Q: The target is a plasmid stabilization protein from Flavobacteriales.

Target sequence: MGYKLQISEAADSDITHAIAYYEHIRKGLSIDFELCLEEGYADILRTPLGYQYRYEEVRVKFIRRFPFGIHYLVEGTDIYVLSVFHTSQNPKKWTNRLSSE

Starting nanobody sequence: QVQLVESGGGLVQTGDSLRLSCAASGRTDSLNTMGWFRQAPGKERELVAAILLRTGVIYYADFAKGRFTISRDNAKNMLYLRMSSLKPEDTAVYYCAAGPHPSFRKKAEEYDYWGQGTQVTVSS

Structure prediction before any mutation:
Amino acid sequence: MGYKLQISEAADSDITHAIAYYEHIRKGLSIDFELCLEEGYADILRTPLGYQYRYEEVRVKFIRRFPFGIHYLVEGTDIYVLSVFHTSQNPKKWTNRLSSE
Amino acid sequence: QVQLVESGGGLVQTGDSLRLSCAASGRTDSLNTMGWFRQAPGKERELVAAILLRTGVIYYADFAKGRFTISRDNAKNMLYLRMSSLKPEDTAVYYCAAGPHPSFRKKAEEYDYWGQGTQVTVSS
Repeated sequence: MGYKLQISEAADSDITHAIAYYEHIRKGLSIDFELCLEEGYADILRTPLGYQYRYEEVRVKFIRRFPFGIHYLVEGTDIYVLSVFHTSQNPKKWTNRLSSE
Repeated sequence: QVQLVESGGGLVQTGDSLRLSCAASGRTDSLNTMGWFRQAPGKERELVAAILLRTGVIYYADFAKGRFTISRDNAKNMLYLRMSSLKPEDTAVYYCAAGPHPSFRKKAEEYDYWGQGTQVTVSS
């Protein structure tokens, strides 16, 4: 299977914020986060349909060590990462940009 | 040391396609990300597309989505950018870049190695 995985602009923004957060907590921690995230990408690429739906057709792969999930869609052989959310975040809240908050 | 050499630029018309190539040589085992930047006259370099070398995960800038395809030939240490449906706005010097980060970086300062650039000119 020749799957391709792409990171959306929104997901890239999520990752950038997480990197900044962990770098602020401890020097070098953001690198550990990036590596665990890349392991998550590899896992998704190996078994794209193996992880559970969370809402609509969006699947989630939780990464190792850090409380984050990679939220993605599969269309044919294309995988689109929509967000990288902290596990305590409500997906509806973030996808709607709950402006009432 | 890593050396990057771009090729494939030229003068084309609106709607044409063009494939840029980047040959990487030297000590490439420390690289984790490669990508294409472009710089139009009077503007800063901007990321066009990037690929994570260990997984093949790809990022495209919004202006590139649907028109540009980044790919890599690991056996030949080649990076490609196929550009289709070219517009005058795509006129720029295109640069191949490489760096150590295992995530996409949009700032040119975060990439350690650069090619000399190849000019792409799209006429109306």

A: The structures and binding effects described here may be plausible, but all are computed, not measured.

Q: What does V57I, in the binder's CDR2, do?

A: This mutant is predicted to bind far worse. Val57 nestles against the target's strand residues Leu5 and Ile7 and its helix residue Tyr41. With isoleucine, no reliable complex emerges. The change adds only a carbon, which suggests that this hydrophobic spot has little spare room.

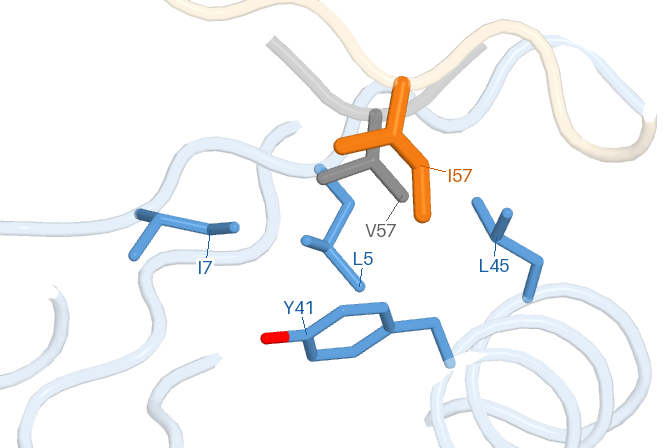
V57I, with the old side chain in gray, the new one in orange, and target residues Leu5, Ile7, Tyr41 and Leu45 in blue. The close-ups each come from a single predicted structure, whose polar contacts are dashed; only those that persist from model to model count as bonds in the text.

Q: And a smaller residue there, V57S?

A: It also ranks far worse, with no dependable placement on the target. Serine is polar and probably covers the hydrophobic spot poorly. Both size and greasiness seem to matter, and Val57 stays.

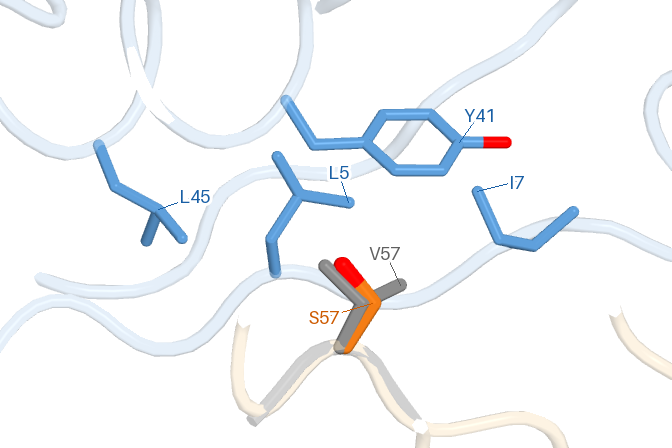
V57S laid onto the earlier design's pose, with target residues Leu5, Ile7, Tyr41 and Leu45.

Q: How does S103M in CDR3 fare?

A: Computed binding goes up. Ser103 touches and hydrogen-bonds to the target's Glu34. Methionine holds that residue through a backbone hydrogen bond and lies against the target's Ile19, Glu34, Leu37, Glu38 and Tyr41, all in helices. Its long, flexible side chain likely fills a largely hydrophobic space that serine cannot reach. This mutant becomes the working design.

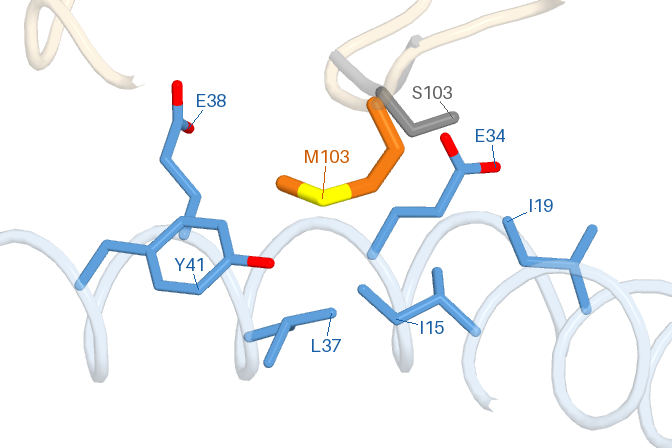
S103M among target residues Ile15, Ile19, Glu34, Leu37, Glu38 and Tyr41.

Q: What about its neighbour, with P102E?

A: That comes out far behind the working design in the prediction. Pro102 rests against the target's Glu34 and Leu35, whereas the mutant cannot be placed with confidence. Glutamate may repel Glu34, and removing proline may also loosen the loop. Pro102 is kept.

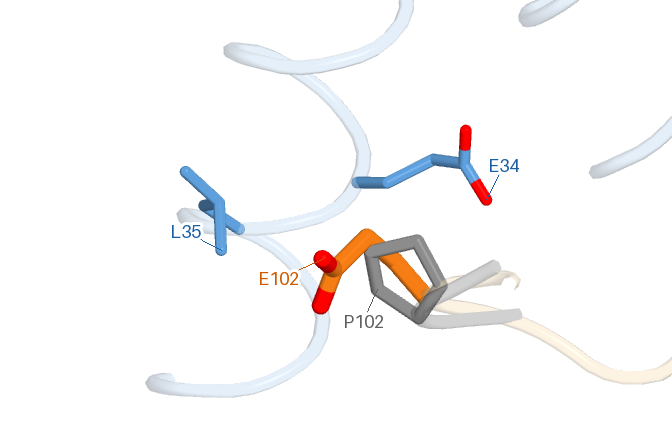
P102E beside target residues Glu34 and Leu35.

Q: What happens with R105K, also in CDR3?

A: It ranks far worse. Arg105 forms a salt bridge with the target's Glu34, and the lysine version has no trustworthy bound arrangement. Positive charge alone is apparently insufficient here. Arginine's longer reach, or its broad hydrogen-bonding tip, may be what Glu34 needs.

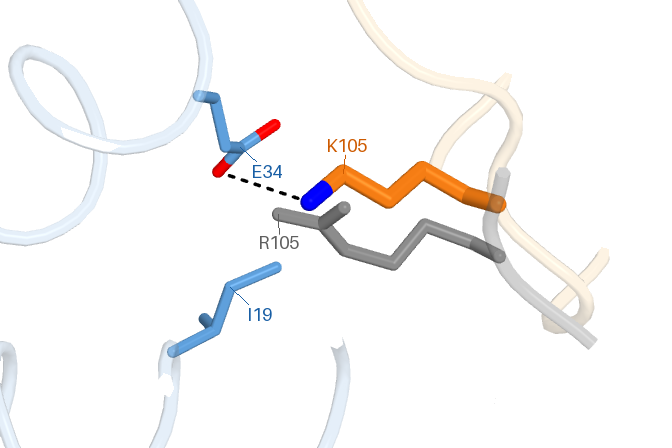
R105K with target residues Ile19 and Glu34.

Q: And the opposite swap one position along, K106R?

A: This one is predicted to bind better. Lys106 makes salt bridges with Glu9 and Asp12 on a target helix. Arginine lies against both, keeps the bridge to Asp12, and hydrogen-bonds to the target's Ser13 and the backbone of Glu9. The binder's framework residue Asp62 also gains contact with Glu9, including a backbone hydrogen bond. Arginine's ability to engage several polar partners plausibly explains the gain. K106R joins S103M in the working design.

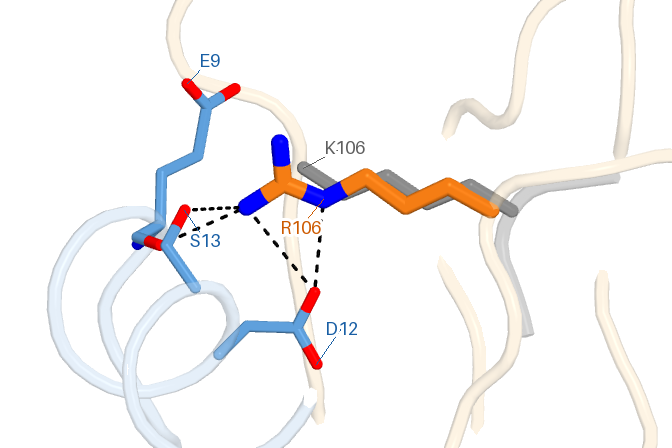
K106R with target residues Glu9, Asp12 and Ser13.

Q: What does F104M do in the same loop?

A: Computed binding goes down sharply. Phe104 sits against the target's Ile7, and with methionine the prediction finds no convincing complex. Both side chains are hydrophobic, so the rigid, flat shape of the ring may be what counts.

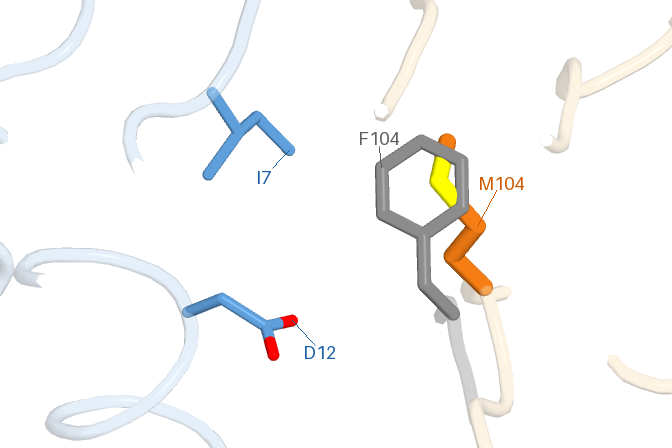
F104M near target residues Ile7 and Asp12.

Q: How about proline at binder position 105, R105P?

A: It falls far behind in the prediction, and how it would sit on the target is uncertain. Proline cannot replace Arg105's salt bridge to the target's Glu34, and its constrained backbone could reshape CDR3 as well.

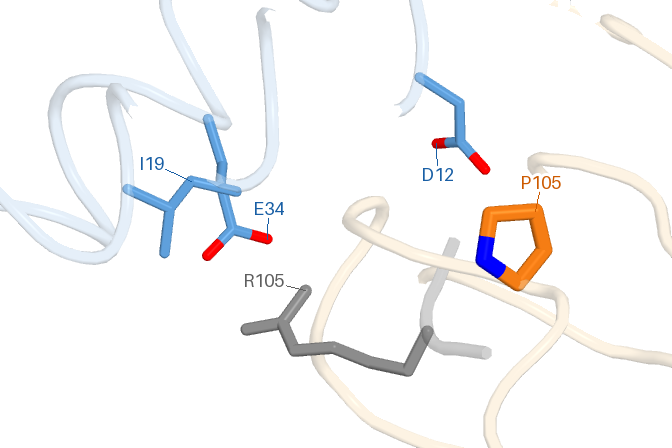
R105P with target residues Asp12, Ile19 and Glu34.

Q: What comes of a branched side chain at 104, F104I?

A: The mutant ranks worse. Where phenylalanine presses on the target's Ile7, isoleucine only grazes Ile7 and Asp12. Elsewhere, the binder's Thr55 gains contact with target Ala42, but binder Ile58 loses its contact with target Gln6, and binder Asp62 lets go of target Glu9. Isoleucine seems too short to stand in for the ring, so Phe104 remains.

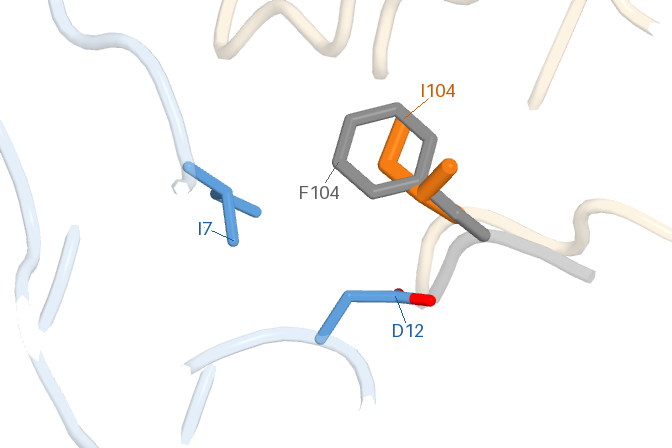
F104I near target residues Ile7 and Asp12.

Q: And isoleucine at 106, R106I?

A: It is predicted to bind far worse, and no reliable binding mode appears. Arg106 engages the target's Glu9, Asp12 and Ser13. An isoleucine side chain offers neither charge nor hydrogen bonds, which is presumably a poor match for this acidic, polar patch.

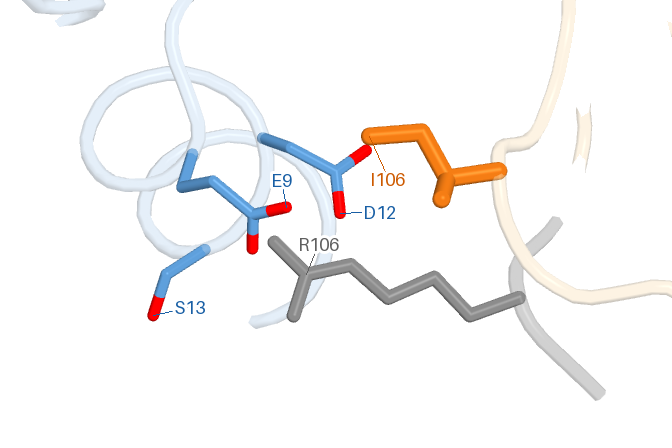
R106I with target residues Glu9, Asp12 and Ser13.

Q: Back in CDR2, what is the effect of R54Y?

A: Computed binding drops a long way. In the working design, Arg54 forms a salt bridge with Glu38 on a target helix. The tyrosine mutant has no well-defined position on the target, possibly because a neutral ring cannot supply that charge pairing.

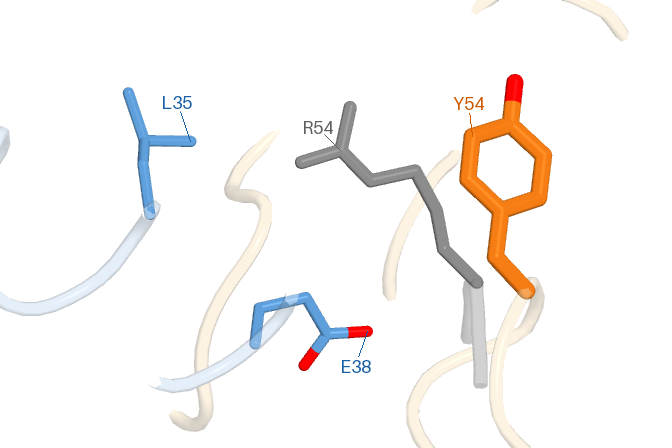
R54Y beside target residues Leu35 and Glu38.

Q: How does R105H in CDR3 compare with the working design?

A: It ranks far worse, again without a credible complex. Histidine is shorter than arginine and mostly uncharged, so it probably cannot sustain the bridge to the target's Glu34. Taken with lysine and proline, it points to a need for arginine's charge and geometry together.

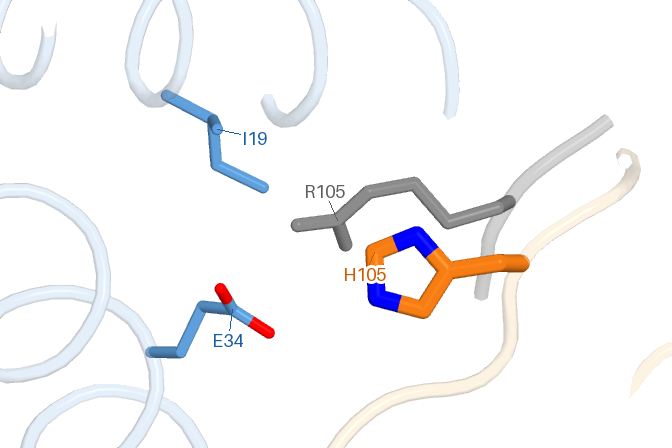
R105H with target residues Ile19 and Glu34.

Q: What about Y59K in CDR2?

A: It comes out ahead in the prediction. Tyr59 touches the target's Ile7, Glu9 and Asp12 and hydrogen-bonds to Glu9. Lysine still lies along Ile7 and Asp12, and now makes salt bridges with Glu9 and Asp12. The binder's Asp62 loses its contact and hydrogen bond with Glu9, and its Arg106 loses the bond to Glu9's backbone. An extra positive charge at this acidic patch seems to outweigh those losses. The working design now carries Y59K, S103M and K106R.

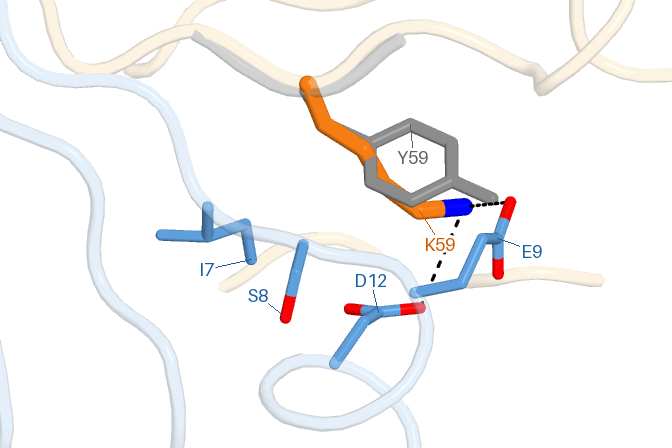
Y59K with target residues Ile7, Ser8, Glu9 and Asp12.

Q: What does a larger ring in CDR3 do, as in F104W?

A: It is predicted to bind far worse. Tryptophan keeps phenylalanine's contact with the target's Ile7, and also touches and hydrogen-bonds to Asp12. The binder's Thr55 gains contact with target Glu38 and Ala42, while its Met103 loses contact with Glu38. These contacts do not explain so large a drop, though the bulkier ring might strain the fit.

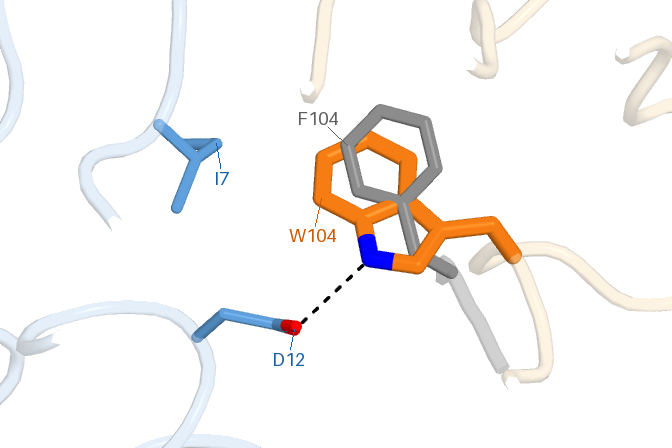
F104W near target residues Ile7 and Asp12.

Q: And T55N in CDR2?

A: That ranks worse. Thr55 only brushes the target's Glu38, Tyr41, Ala42 and Leu45. Asparagine settles against Leu45, but the binder's neighbouring Arg54 no longer rests on Glu38. The new contact may not repay that disturbance, and Thr55 stays.

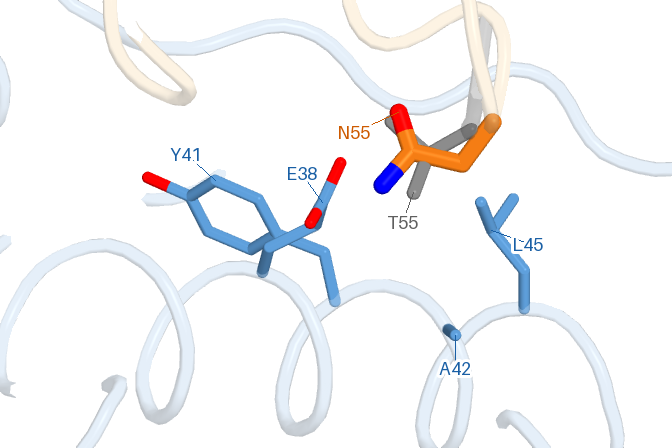
T55N among target residues Glu38, Tyr41, Ala42 and Leu45.

Q: How does K59V, in the same loop, turn out?

A: Computed binding goes down steeply. Valine still touches the target's Asp12, but gives up lysine's contact with Ile7 and its salt bridges to Glu9 and Asp12. The binder's Asp62 regains contact with Glu9. Together with the tyrosine comparison, this suggests that position 59 benefits from both reach and positive charge.

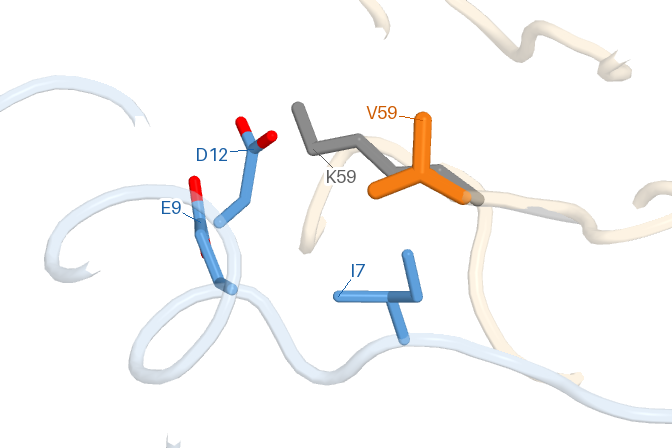
K59V with target residues Ile7, Glu9 and Asp12.

Q: What happens with M103E in CDR3?

A: It comes out far behind in the prediction. In the working design, Met103 contacts the target's Ile15, Ile19, Glu34, Leu37, Glu38 and Tyr41. Glutamate keeps the backbone hydrogen bond to Glu34 and adds a hydrogen bond to Tyr41, but loses Ile19 and Glu38. The binder's Arg54 also loses its salt bridge to Glu38. Burying a negative charge among hydrophobic and acidic residues probably costs more than the new bond returns.

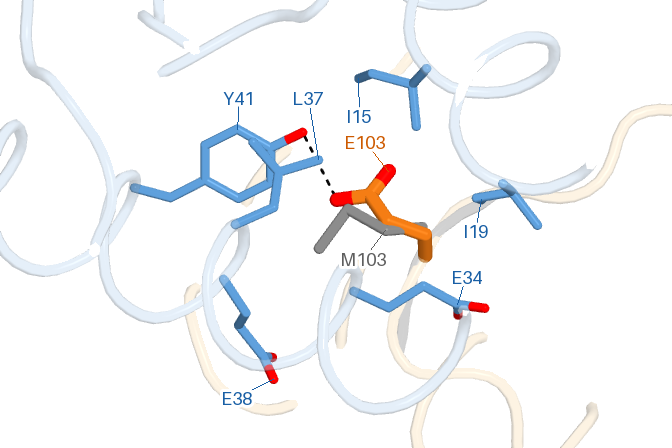
M103E among target residues Ile15, Ile19, Glu34, Leu37, Glu38 and Tyr41.

Q: What about a small polar residue in CDR2, R54N?

A: It ranks far worse. Arg54 both leans on the target's Glu38 and pairs with its charge, while the mutant yields no dependable complex. Asparagine can form hydrogen bonds, but likely lacks the length and charge this position needs.

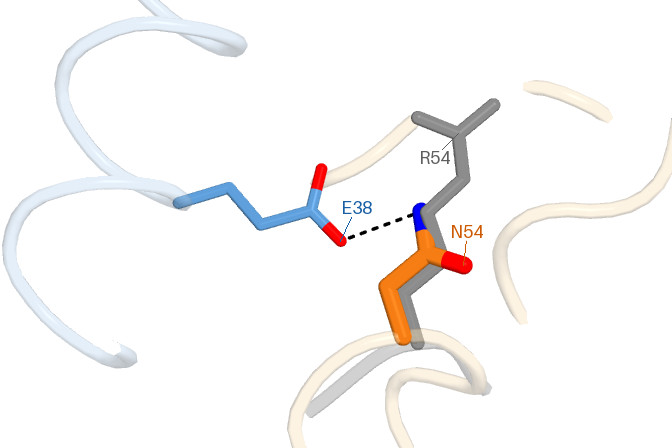
R54N beside target residue Glu38.

Q: And a hydrophobic one there, R54L?

A: This too is predicted to bind far worse, with its placement unresolved. Leucine might mimic part of arginine's carbon chain, but cannot form a salt bridge with the target's Glu38. Tyrosine, asparagine and leucine all remove the positive charge, making that the likeliest shared cause.

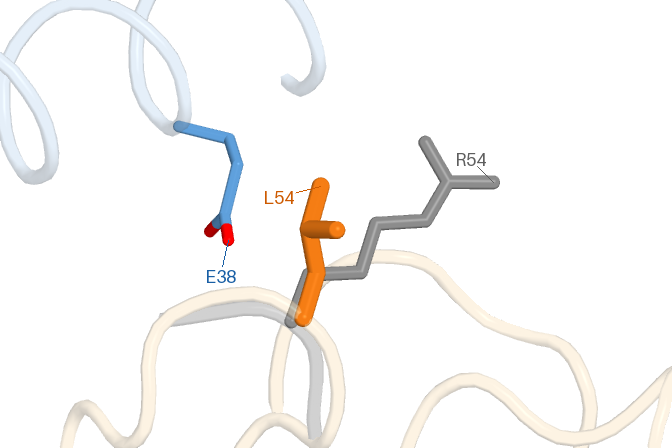
R54L beside target residue Glu38.

Q: Which design ranks best overall?

A: The working design with Y59K, S103M and K106R. It is predicted to bind far better than the starting nanobody, and its interface is modelled with confidence.

Its sequence: QVQLVESGGGLVQTGDSLRLSCAASGRTDSLNTMGWFRQAPGKERELVAAILLRTGVIKYADFAKGRFTISRDNAKNMLYLRMSSLKPEDTAVYYCAAGPHPMFRRKAEEYDYWGQGTQVTVSS

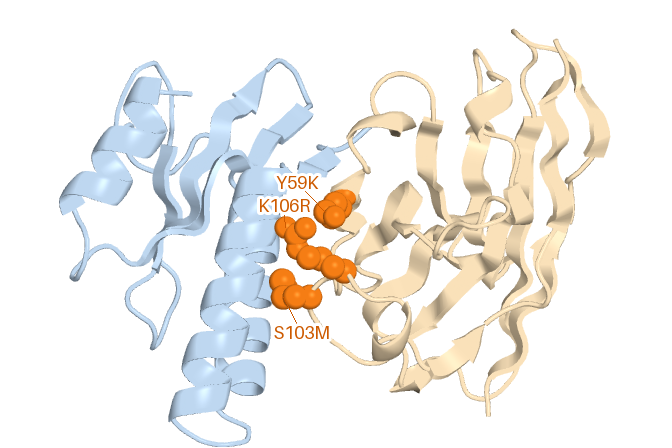
The whole final complex, with the target pale blue, the binder pale orange, and the side chains changed by Y59K, S103M and K106R as orange spheres.

Q: What does this target want from a binder?

A: The predictions favor long, positively charged side chains facing its acidic residues. In the best design, the binder's Lys59 and Arg106 pair with target Glu9 and Asp12, binder Arg54 with target Glu38, and binder Arg105 with target Glu34. Arginine ranks above lysine at both 105 and 106.

They also favor closely fitted hydrophobic residues on the binder: a flexible methionine at 103 reaching in among the target's helices, a compact valine at 57 against target Leu5 and Tyr41, and phenylalanine at 104 against target Ile7. Proline at 102 and threonine at 55 each rank above the only alternative tried. The binder's Ile58 makes backbone hydrogen bonds with the target strand at Leu5 and Ile7, while its Leu52 and Tyr60 touch target Tyr41 and Gln6 respectively, although no mutant tests those positions.

The predictions argue against removing the positive charges, placing glutamate at 102 or 103, or altering the size and shape of 57 and 104. Even a conservative swap, or one that adds a hydrogen bond, can lower computed binding sharply at this site.